Scientist: The target is a DUF86 domain-containing protein: MTRDPVACLGDMLDYARDVQTFVAGMDFESFAKDRKTQYAVLRALEVIGEAAKRVPLETQERFPSTPWRQIIGMRNVIAHDYLGIRL
The starting binder is: DRERELKELEKKLKERNYEEFFEKFFEIFESEEEDEEESELEAAIALYEGIEFASALEEILRQFIRILKEEEEQ

A model of the two together, with the target as the first chain:
Amino acid sequence: MTRDPVACLGDMLDYARDVQTFVAGMDFESFAKDRKTQYAVLRALEVIGEAAKRVPLETQERFPSTPWRQIIGMRNVIAHDYLGIRL
Amino acid sequence: DRERELKELEKKLKERNYEEFFEKFFEIFESEEEDEEESELEAAIALYEGIEFASALEEILRQFIRILKEEEEQ
């Protein structure tokens, strides 16, 4: 598929910004009671991990302090153990 | 110095010590014992901490994209 690193990073950026929008002005107490927002954040993190998986390895190696494996791992865990967080 | 700027940004991400966030995240979402209200609270806590990670990631990604685009324009 596409290997344009700017596009892949842009997808990650967009979803990272979505998280901020979803939770704007929300404290933890409100967040903990808001299953829809929790689900939206979870989905955004999953998509961030999926986009990170598409970032070329060469590009990942240019930014080695970024936790690429852990970011990608979030997607894998969410997709596999989705039942554990069904709200 | 683009390379120096990048190292400084990556240092900031590393200093935020998101390893603890990922350890909790993986522990909670890899658990096969998902049946209690405490698990739902722990998931909410992990997701809430993920908001801070997403904020840090947004800042870093903005700079990664800037750097790559500047290289394309040369």

Colleague: All the structures and outcomes here are computed, not measured.

Scientist: Rate the binder mutations Ile51Thr, Leu61Tyr and Phe64Val as positive, negative or null for affinity.

Colleague: Strongly negative, most likely. In helix 3, Ile51 packs against target Val19, Val23 and Phe31, Leu61 against Leu9, Met12 and Leu13, and Phe64 against Phe63 and Thr66. The variant has no reliable predicted pose. Putting hydroxyls into two greasy patches may be costly, but the mutations can't be separated.

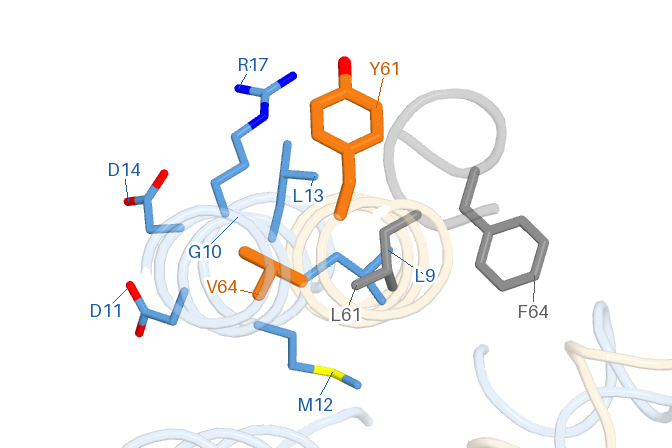
Leu61Tyr and Phe64Val laid onto the earlier pose near target Leu9, Met12 and Leu13, with old side chains gray, new ones orange and target residues blue. These views use one predicted model apiece and draw its polar contacts as dashes; only those that persist from model to model count as bonds in the text.

Scientist: Classify the effect of Lys14Glu, Glu30Gly and Phe64Gln on binding.

Colleague: Predicted binding increases, making this the best design so far. Gln64 still lies against target Phe63 and adds a hydrogen bond to Thr66, so an amide may suit this partly polar spot. Gly30 only grazes target Val77, where the glutamate packed, and position 14 has no steady contact either way.

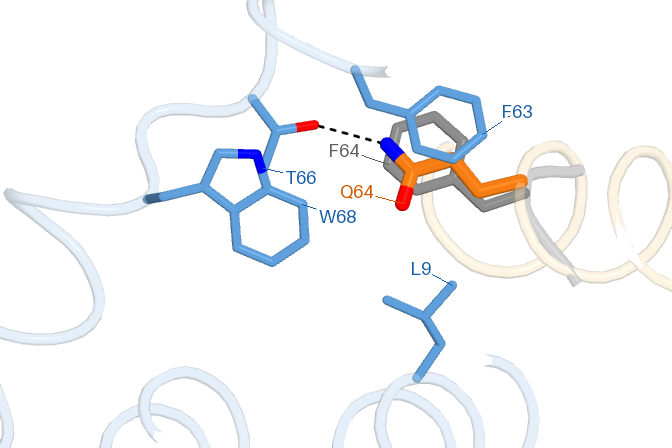
Phe64Gln beside target Phe63 and Thr66.

Scientist: Arg66Ala with Ile67Phe: good idea or bad idea?

Colleague: Good idea: modelled affinity rises, and both carry forward. Ile67 only brushes target Arg62 and Phe63, whereas Phe67 settles against Phe63, plausibly because the ring reaches farther. Binder position 66 makes no lasting contact, though its mutation could still contribute.

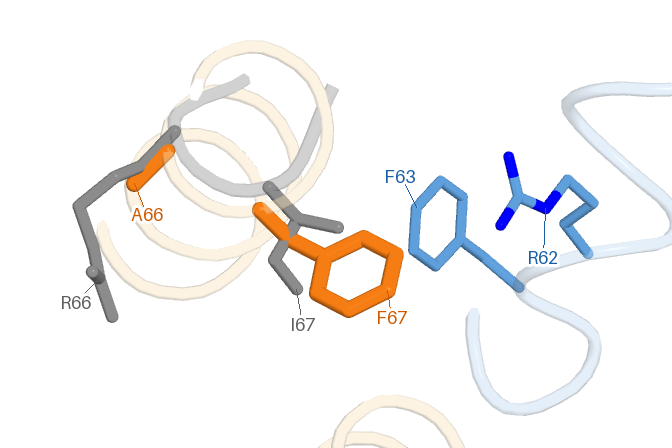
Ile67Phe and Arg66Ala near target Arg62 and Phe63.

Scientist: Do you think Ser31Gly, Leu41Glu, Ser55Ala and Arg62Lys push affinity up or down?

Colleague: Neither direction, by the prediction, so they are dropped. Glu41 gives up the leucine's contact with target Phe28. Lys62 touches target Leu13 but keeps a positive charge near Arg17. Binder position 55 still skims target Gln20, and loop position 31 stays unengaged.

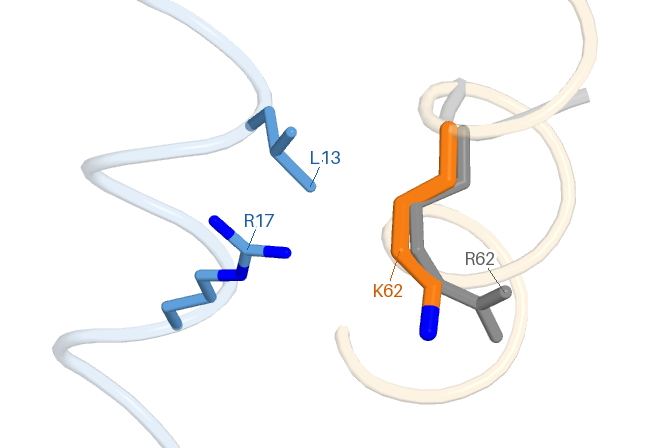
Arg62Lys beside target Leu13 and Arg17.

Scientist: How would you rate Glu19Asp, Ile51Val and Lys69Glu?

Colleague: Null for affinity, most likely, and the best design so far stays. Asp19, in helix 2, gains a hydrogen bond to target Gln70. The shorter Val51 loses target Phe31 but keeps Val19, Val23, Val41 and a backbone hydrogen bond to Gln20. Position 69 touches target Val6 with either charge. Small gains and losses may cancel.

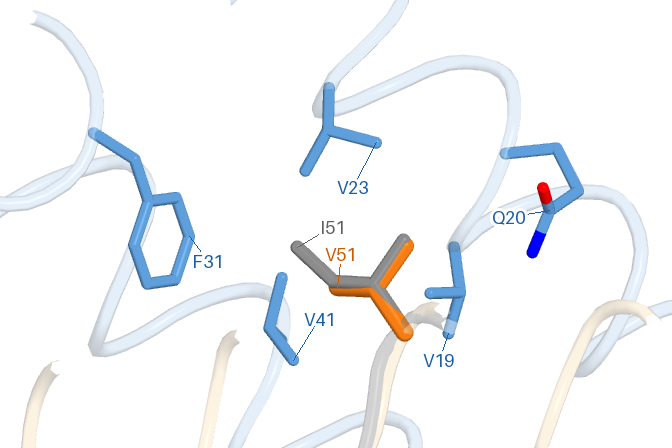
Ile51Val among target Val19, Gln20, Val23, Phe31 and Val41.

Scientist: Is binding increased, decreased or unchanged with Ala44Phe and Leu68His?

Colleague: Sharply decreased in the prediction. Phe44 adds target Phe31 and Gln38 to the alanine's Phe28 and Ala32, while His68 adds Pro5 to the leucine's Val6 and Phe63. Extra contacts needn't mean a better fit: the phenyl ring may crowd its site, or polar histidine may suit its oily neighbours poorly.

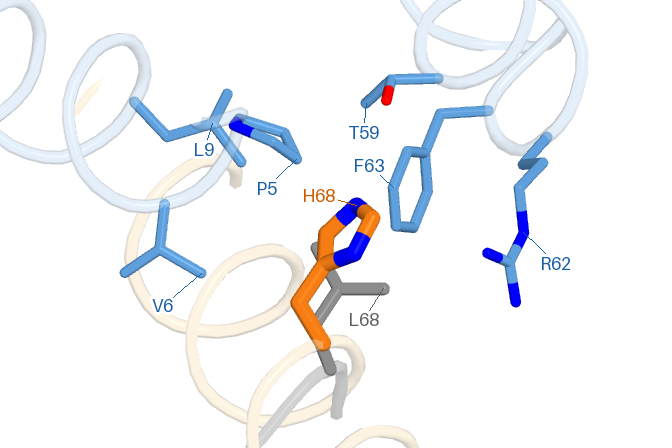
Leu68His near target Pro5, Val6 and Phe63.

Scientist: Are Phe22Asn, Phe29Met and Leu47Phe a good move or a bad one?

Colleague: Bad; predicted binding drops steeply. Phe22 covers target Pro67, Gln70, Ile71 and Met74, but Asn22 keeps only Gln70, hydrogen bonding to its backbone. Met29 loses target Leu42. Phe47 leaves target Gln38 and Leu42 for the region from Val23 to Phe31. Lost hydrophobic packing along helix 2 is one likely cost.

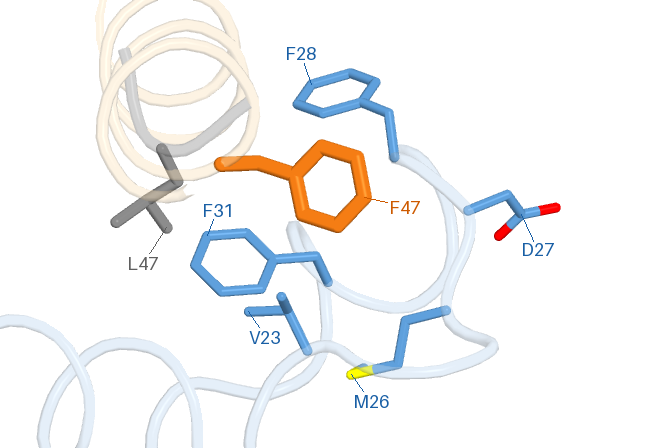
Leu47Phe near target Val23, Phe28 and Phe31, with the old binder laid onto the new pose.

Scientist: Which way do Glu10Arg, Glu32Leu, Ala43Leu and Glu72Phe move affinity?

Colleague: Far down, as modelled. In helix 1, Glu10 packs on target Phe63 and Pro64 and hydrogen bonds to Ser65; Arg10 does none of that. Leu43 gains target Tyr82, which Leu32 just grazes, and Phe72 trades a like charge near target Asp4 for a faint touch on Val6. Those additions apparently can't offset the losses.

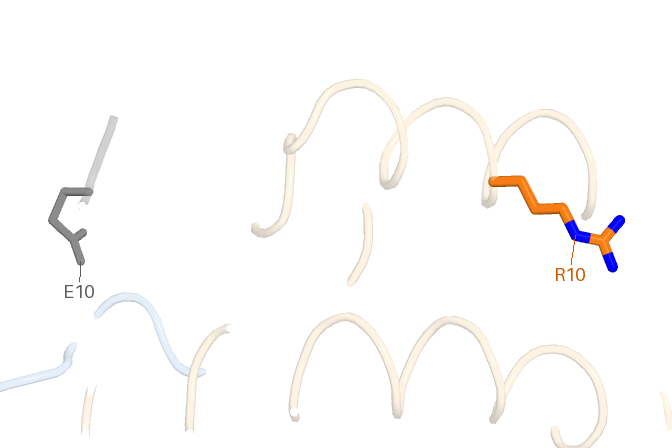
Glu10Arg, with the old binder laid onto the new pose and no target residue close enough to draw.

Scientist: Positive, negative or null for Glu10Leu, Leu57Ile, Ile65Phe and Glu71Lys?

Colleague: Very negative for predicted affinity. Leu10 touches target Ser65, but its side chain can't hydrogen bond. Ile57 loses target Ile71, and Lys71 turns a salt bridge with target Arg62 into a pairing of like charges. Phe65 spreads from target Leu9 and Leu13 onto Val6 and Gly10, though that could mean crowding.

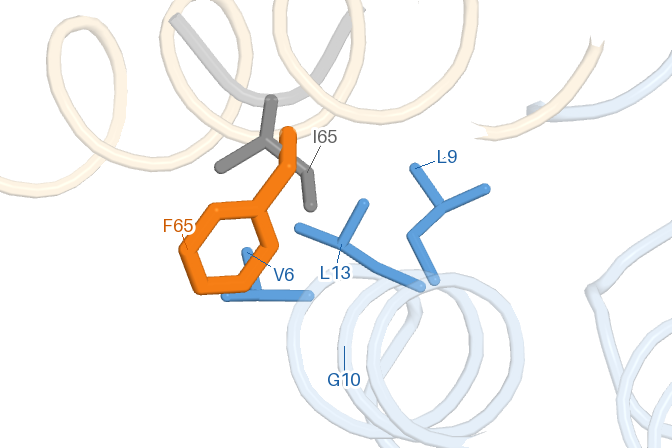
Ile65Phe against target Val6, Leu9, Gly10 and Leu13.

Scientist: Classify Ala44Val with Ile45Glu.

Colleague: Computed binding is about unchanged, so neither is kept at this step. Val44 reaches the same four target residues as Phe44 did, with less bulk. Glu45 lies against target Phe28 as the isoleucine does, suggesting that this position tolerates a charge.

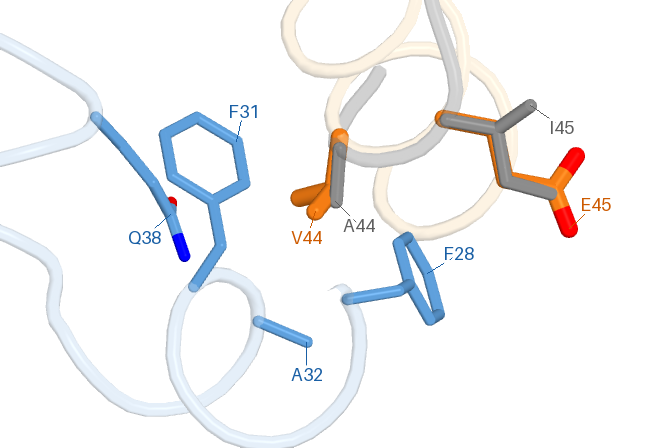
Ala44Val and Ile45Glu by target Phe28, Phe31, Ala32 and Gln38.

Scientist: And Ala44Val with Ser39Arg: good idea or bad?

Colleague: Neither, really. Predicted binding holds steady, and the pair is set aside. Val44 repeats its contacts, and Arg39 forms a salt bridge with target Asp81 where serine had no partner. If that bridge is exposed to water, it may be worth little.

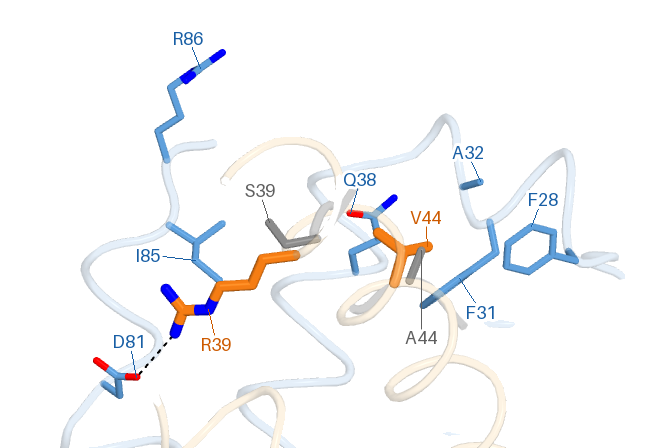
Ala44Val and Ser39Arg with target Phe28, Phe31 and Asp81.

Scientist: What's your view of Glu14His, Ser31Trp and Leu61Phe, up or down?

Colleague: Down a long way, the prediction says. Glu14 rests on target Ser65 in the best design so far, and His14 doesn't. Trp31 finds no partner. Phe61 keeps the leucine's contacts and reaches on to target Ile48 and Trp68. Both aromatics tried at 61 come with large losses, hinting at limited room, though neither comes alone.

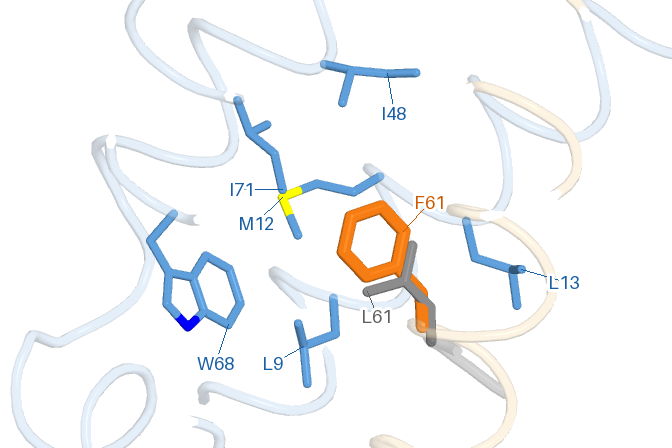
Leu61Phe among target Leu9, Met12, Leu13, Ile48 and Trp68.

Scientist: Rate Leu47Ser together with Gln64Phe.

Colleague: Heavily negative for binding, most likely, with no dependable pose. Leu47 packs against target Phe31, Gln38 and Leu42, a space that small, polar serine would struggle to fill. Phe64 can't make the glutamine's hydrogen bond to target Thr66, but the starting binder docks with it, so I suspect Leu47Ser more.

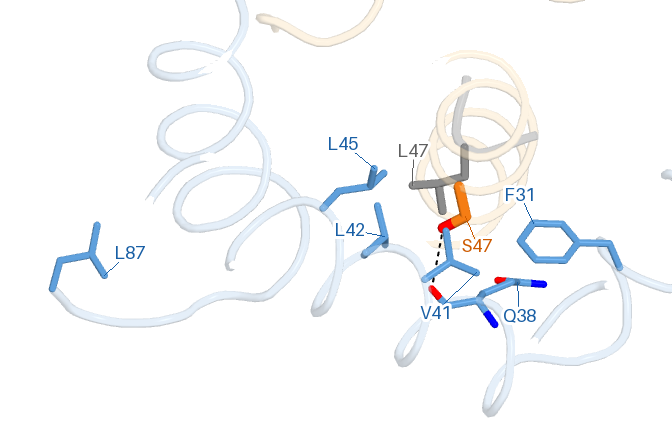
Leu47Ser near target Phe31, Gln38 and Leu42.

Scientist: What effect do Leu6Lys, Glu10Asp, Leu13Ile and Phe53Met have on binding?

Colleague: A predicted decrease. Lys6 keeps target Phe63 and adds a hydrogen bond to the backbone of Arg62, and Ile13 now packs on target Ser65 and Thr66. But Asp10 loses the hydrogen bonds to Ser65, perhaps being too short, and Met53 leaves target Pro67 and Ile71 for Met74.

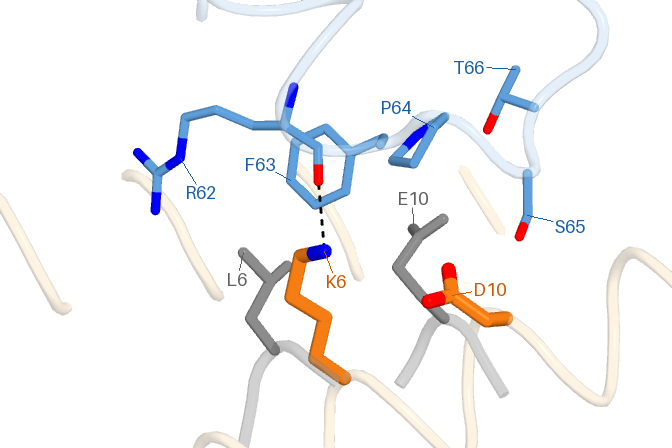
Glu10Asp and Leu6Lys along target Arg62 to Thr66.

Scientist: Leu13Phe, Ala44Val, Gln63Ala and Glu72Ala: helpful or harmful?

Colleague: Helpful: expected affinity rises, and this becomes the best design so far. Binder Leu13 scarcely reaches target Ser65, while Phe13 packs on Pro67, and aromatic rings often pair well with proline. Ala72 removes a negative charge near target Asp4, and binder position 63 stays out of contact. Val44 again adds target Phe31 and Gln38, but its two earlier neutral steps suggest the other mutations matter.

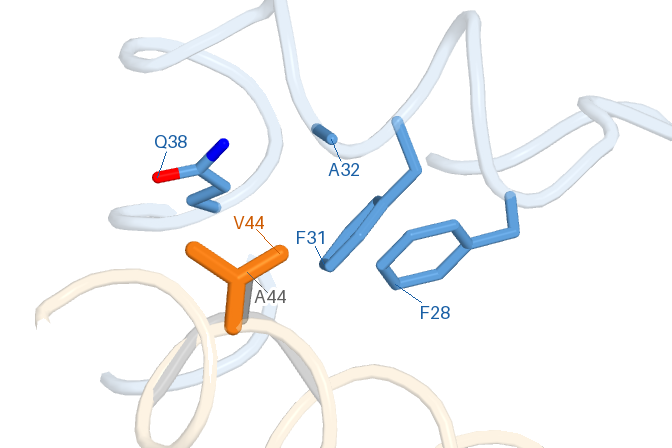
Ala44Val facing target Phe28, Phe31, Ala32 and Gln38.

Scientist: Would Tyr48Leu and Glu71Trp push affinity up or down?

Colleague: Steeply down in the model, and the pose shifts. Tyr48 lies on target Asp27, Phe28 and Phe31 and hydrogen bonds to the Phe28 backbone. Leu48 keeps only the packing on the two phenylalanines. Trp71 forfeits the salt bridge to target Arg62 and gains nothing. Either lost polar link may help hold helix 3 in place.

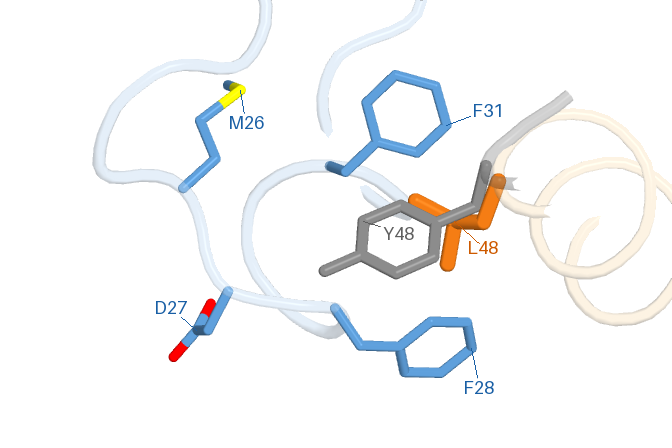
Tyr48Leu beside target Asp27, Phe28 and Phe31.

Scientist: Give me a rating for Phe22Ser, Phe25Met and Phe53Tyr.

Colleague: Strongly negative for affinity, most likely. Ser22 merely skims target Gln70. Met25 keeps target Met74 and Ile78 but loses Leu45 and Val77, and Tyr53 leaves target Pro67 and hardly meets Ile71. Binder Phe26 loses contacts too, so these phenylalanines seem to work as a cluster.

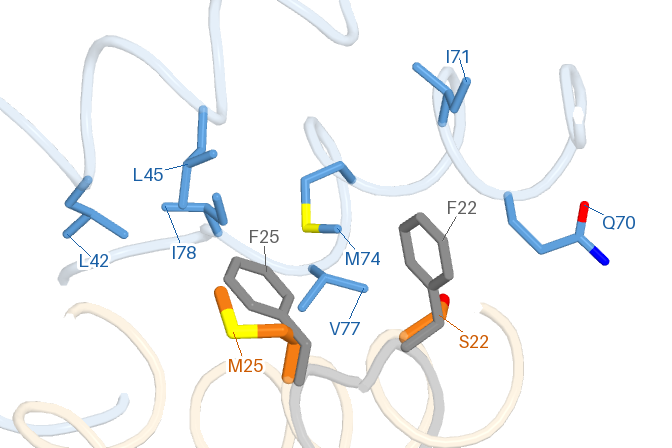
Phe25Met and Phe22Ser near target Gln70, Met74 and Ile78.

Scientist: Classify Phe22Tyr, Glu40Gln, Gly50Val and Ile60Gln.

Colleague: Predicted binding is greatly decreased. Tyr22 holds none of the phenylalanine's contacts, and Gln40 loses a salt bridge to target Arg35. Val50 gains target Val41 and Ile78, and Gln60 hydrogen bonds to target Thr66. The hydroxyl at 22 may fit poorly, or the added bulk at 50 may prop the surfaces apart.

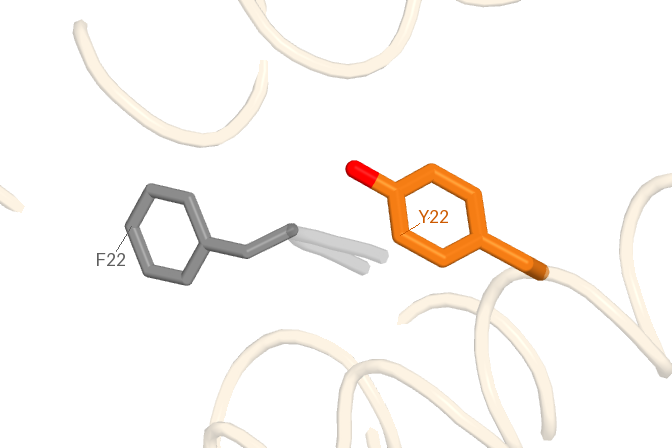
Phe22Tyr, with the old binder laid onto the new pose and no target residue near enough to show.

Scientist: Good or bad for binding: Arg2Ala, Glu19Asp and Ile60Leu?

Colleague: Good; computed affinity rises, and all three are kept. Leu60 packs on target Thr66, which isoleucine only brushes, perhaps because leucine branches farther out. Asp19 turns a glancing contact with target Gln70 into a hydrogen bond, although it also does that in an earlier neutral step. Position 2 has no steady contact before or after.

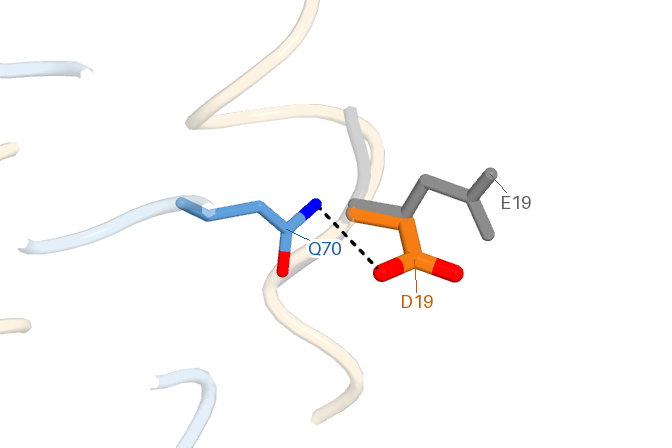
Glu19Asp beside target Gln70.

Scientist: Which design is best overall?

Colleague: The one from that step, predicted to bind far better than the starting binder: DAERELKELEKKFEERNYDEFFEKFFEIFGSEEEDEEESELEAVIALYEGIEFASALEELLRAQIAFLKEEAEQ

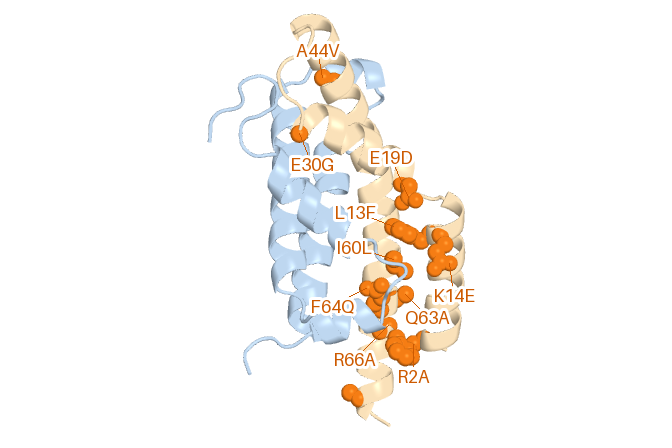
The final complex, with the target pale blue, the binder pale orange and side chains that differ from the start as orange spheres.

Scientist: So what does this target want from a binder?

Colleague: The predictions favor a broad hydrophobic face, though the mutations come in groups, so each preference is an inference. Binder phenylalanines 22, 25, 26, 29 and 53 cover the patch around target Ile71, Met74 and Val77, with Phe13 on Pro67 and Phe67 on Phe63. Helix 3 seems to need medium aliphatic side chains at 47, 51, 57, 60, 61, 65 and 68, a small one at 44, and Tyr48 against target Phe28.

They also favor well-placed polar partners: binder Glu10 and Glu14 at target Ser65, Gln64 at Thr66, Asp19 at Gln70, and Glu71 opposite target Arg62. They argue against replacing Phe22, Leu47 or Glu10, putting aromatics at 44 or 61, and losing the negative charge at 71. Extra contacts alone don't ensure better predicted binding.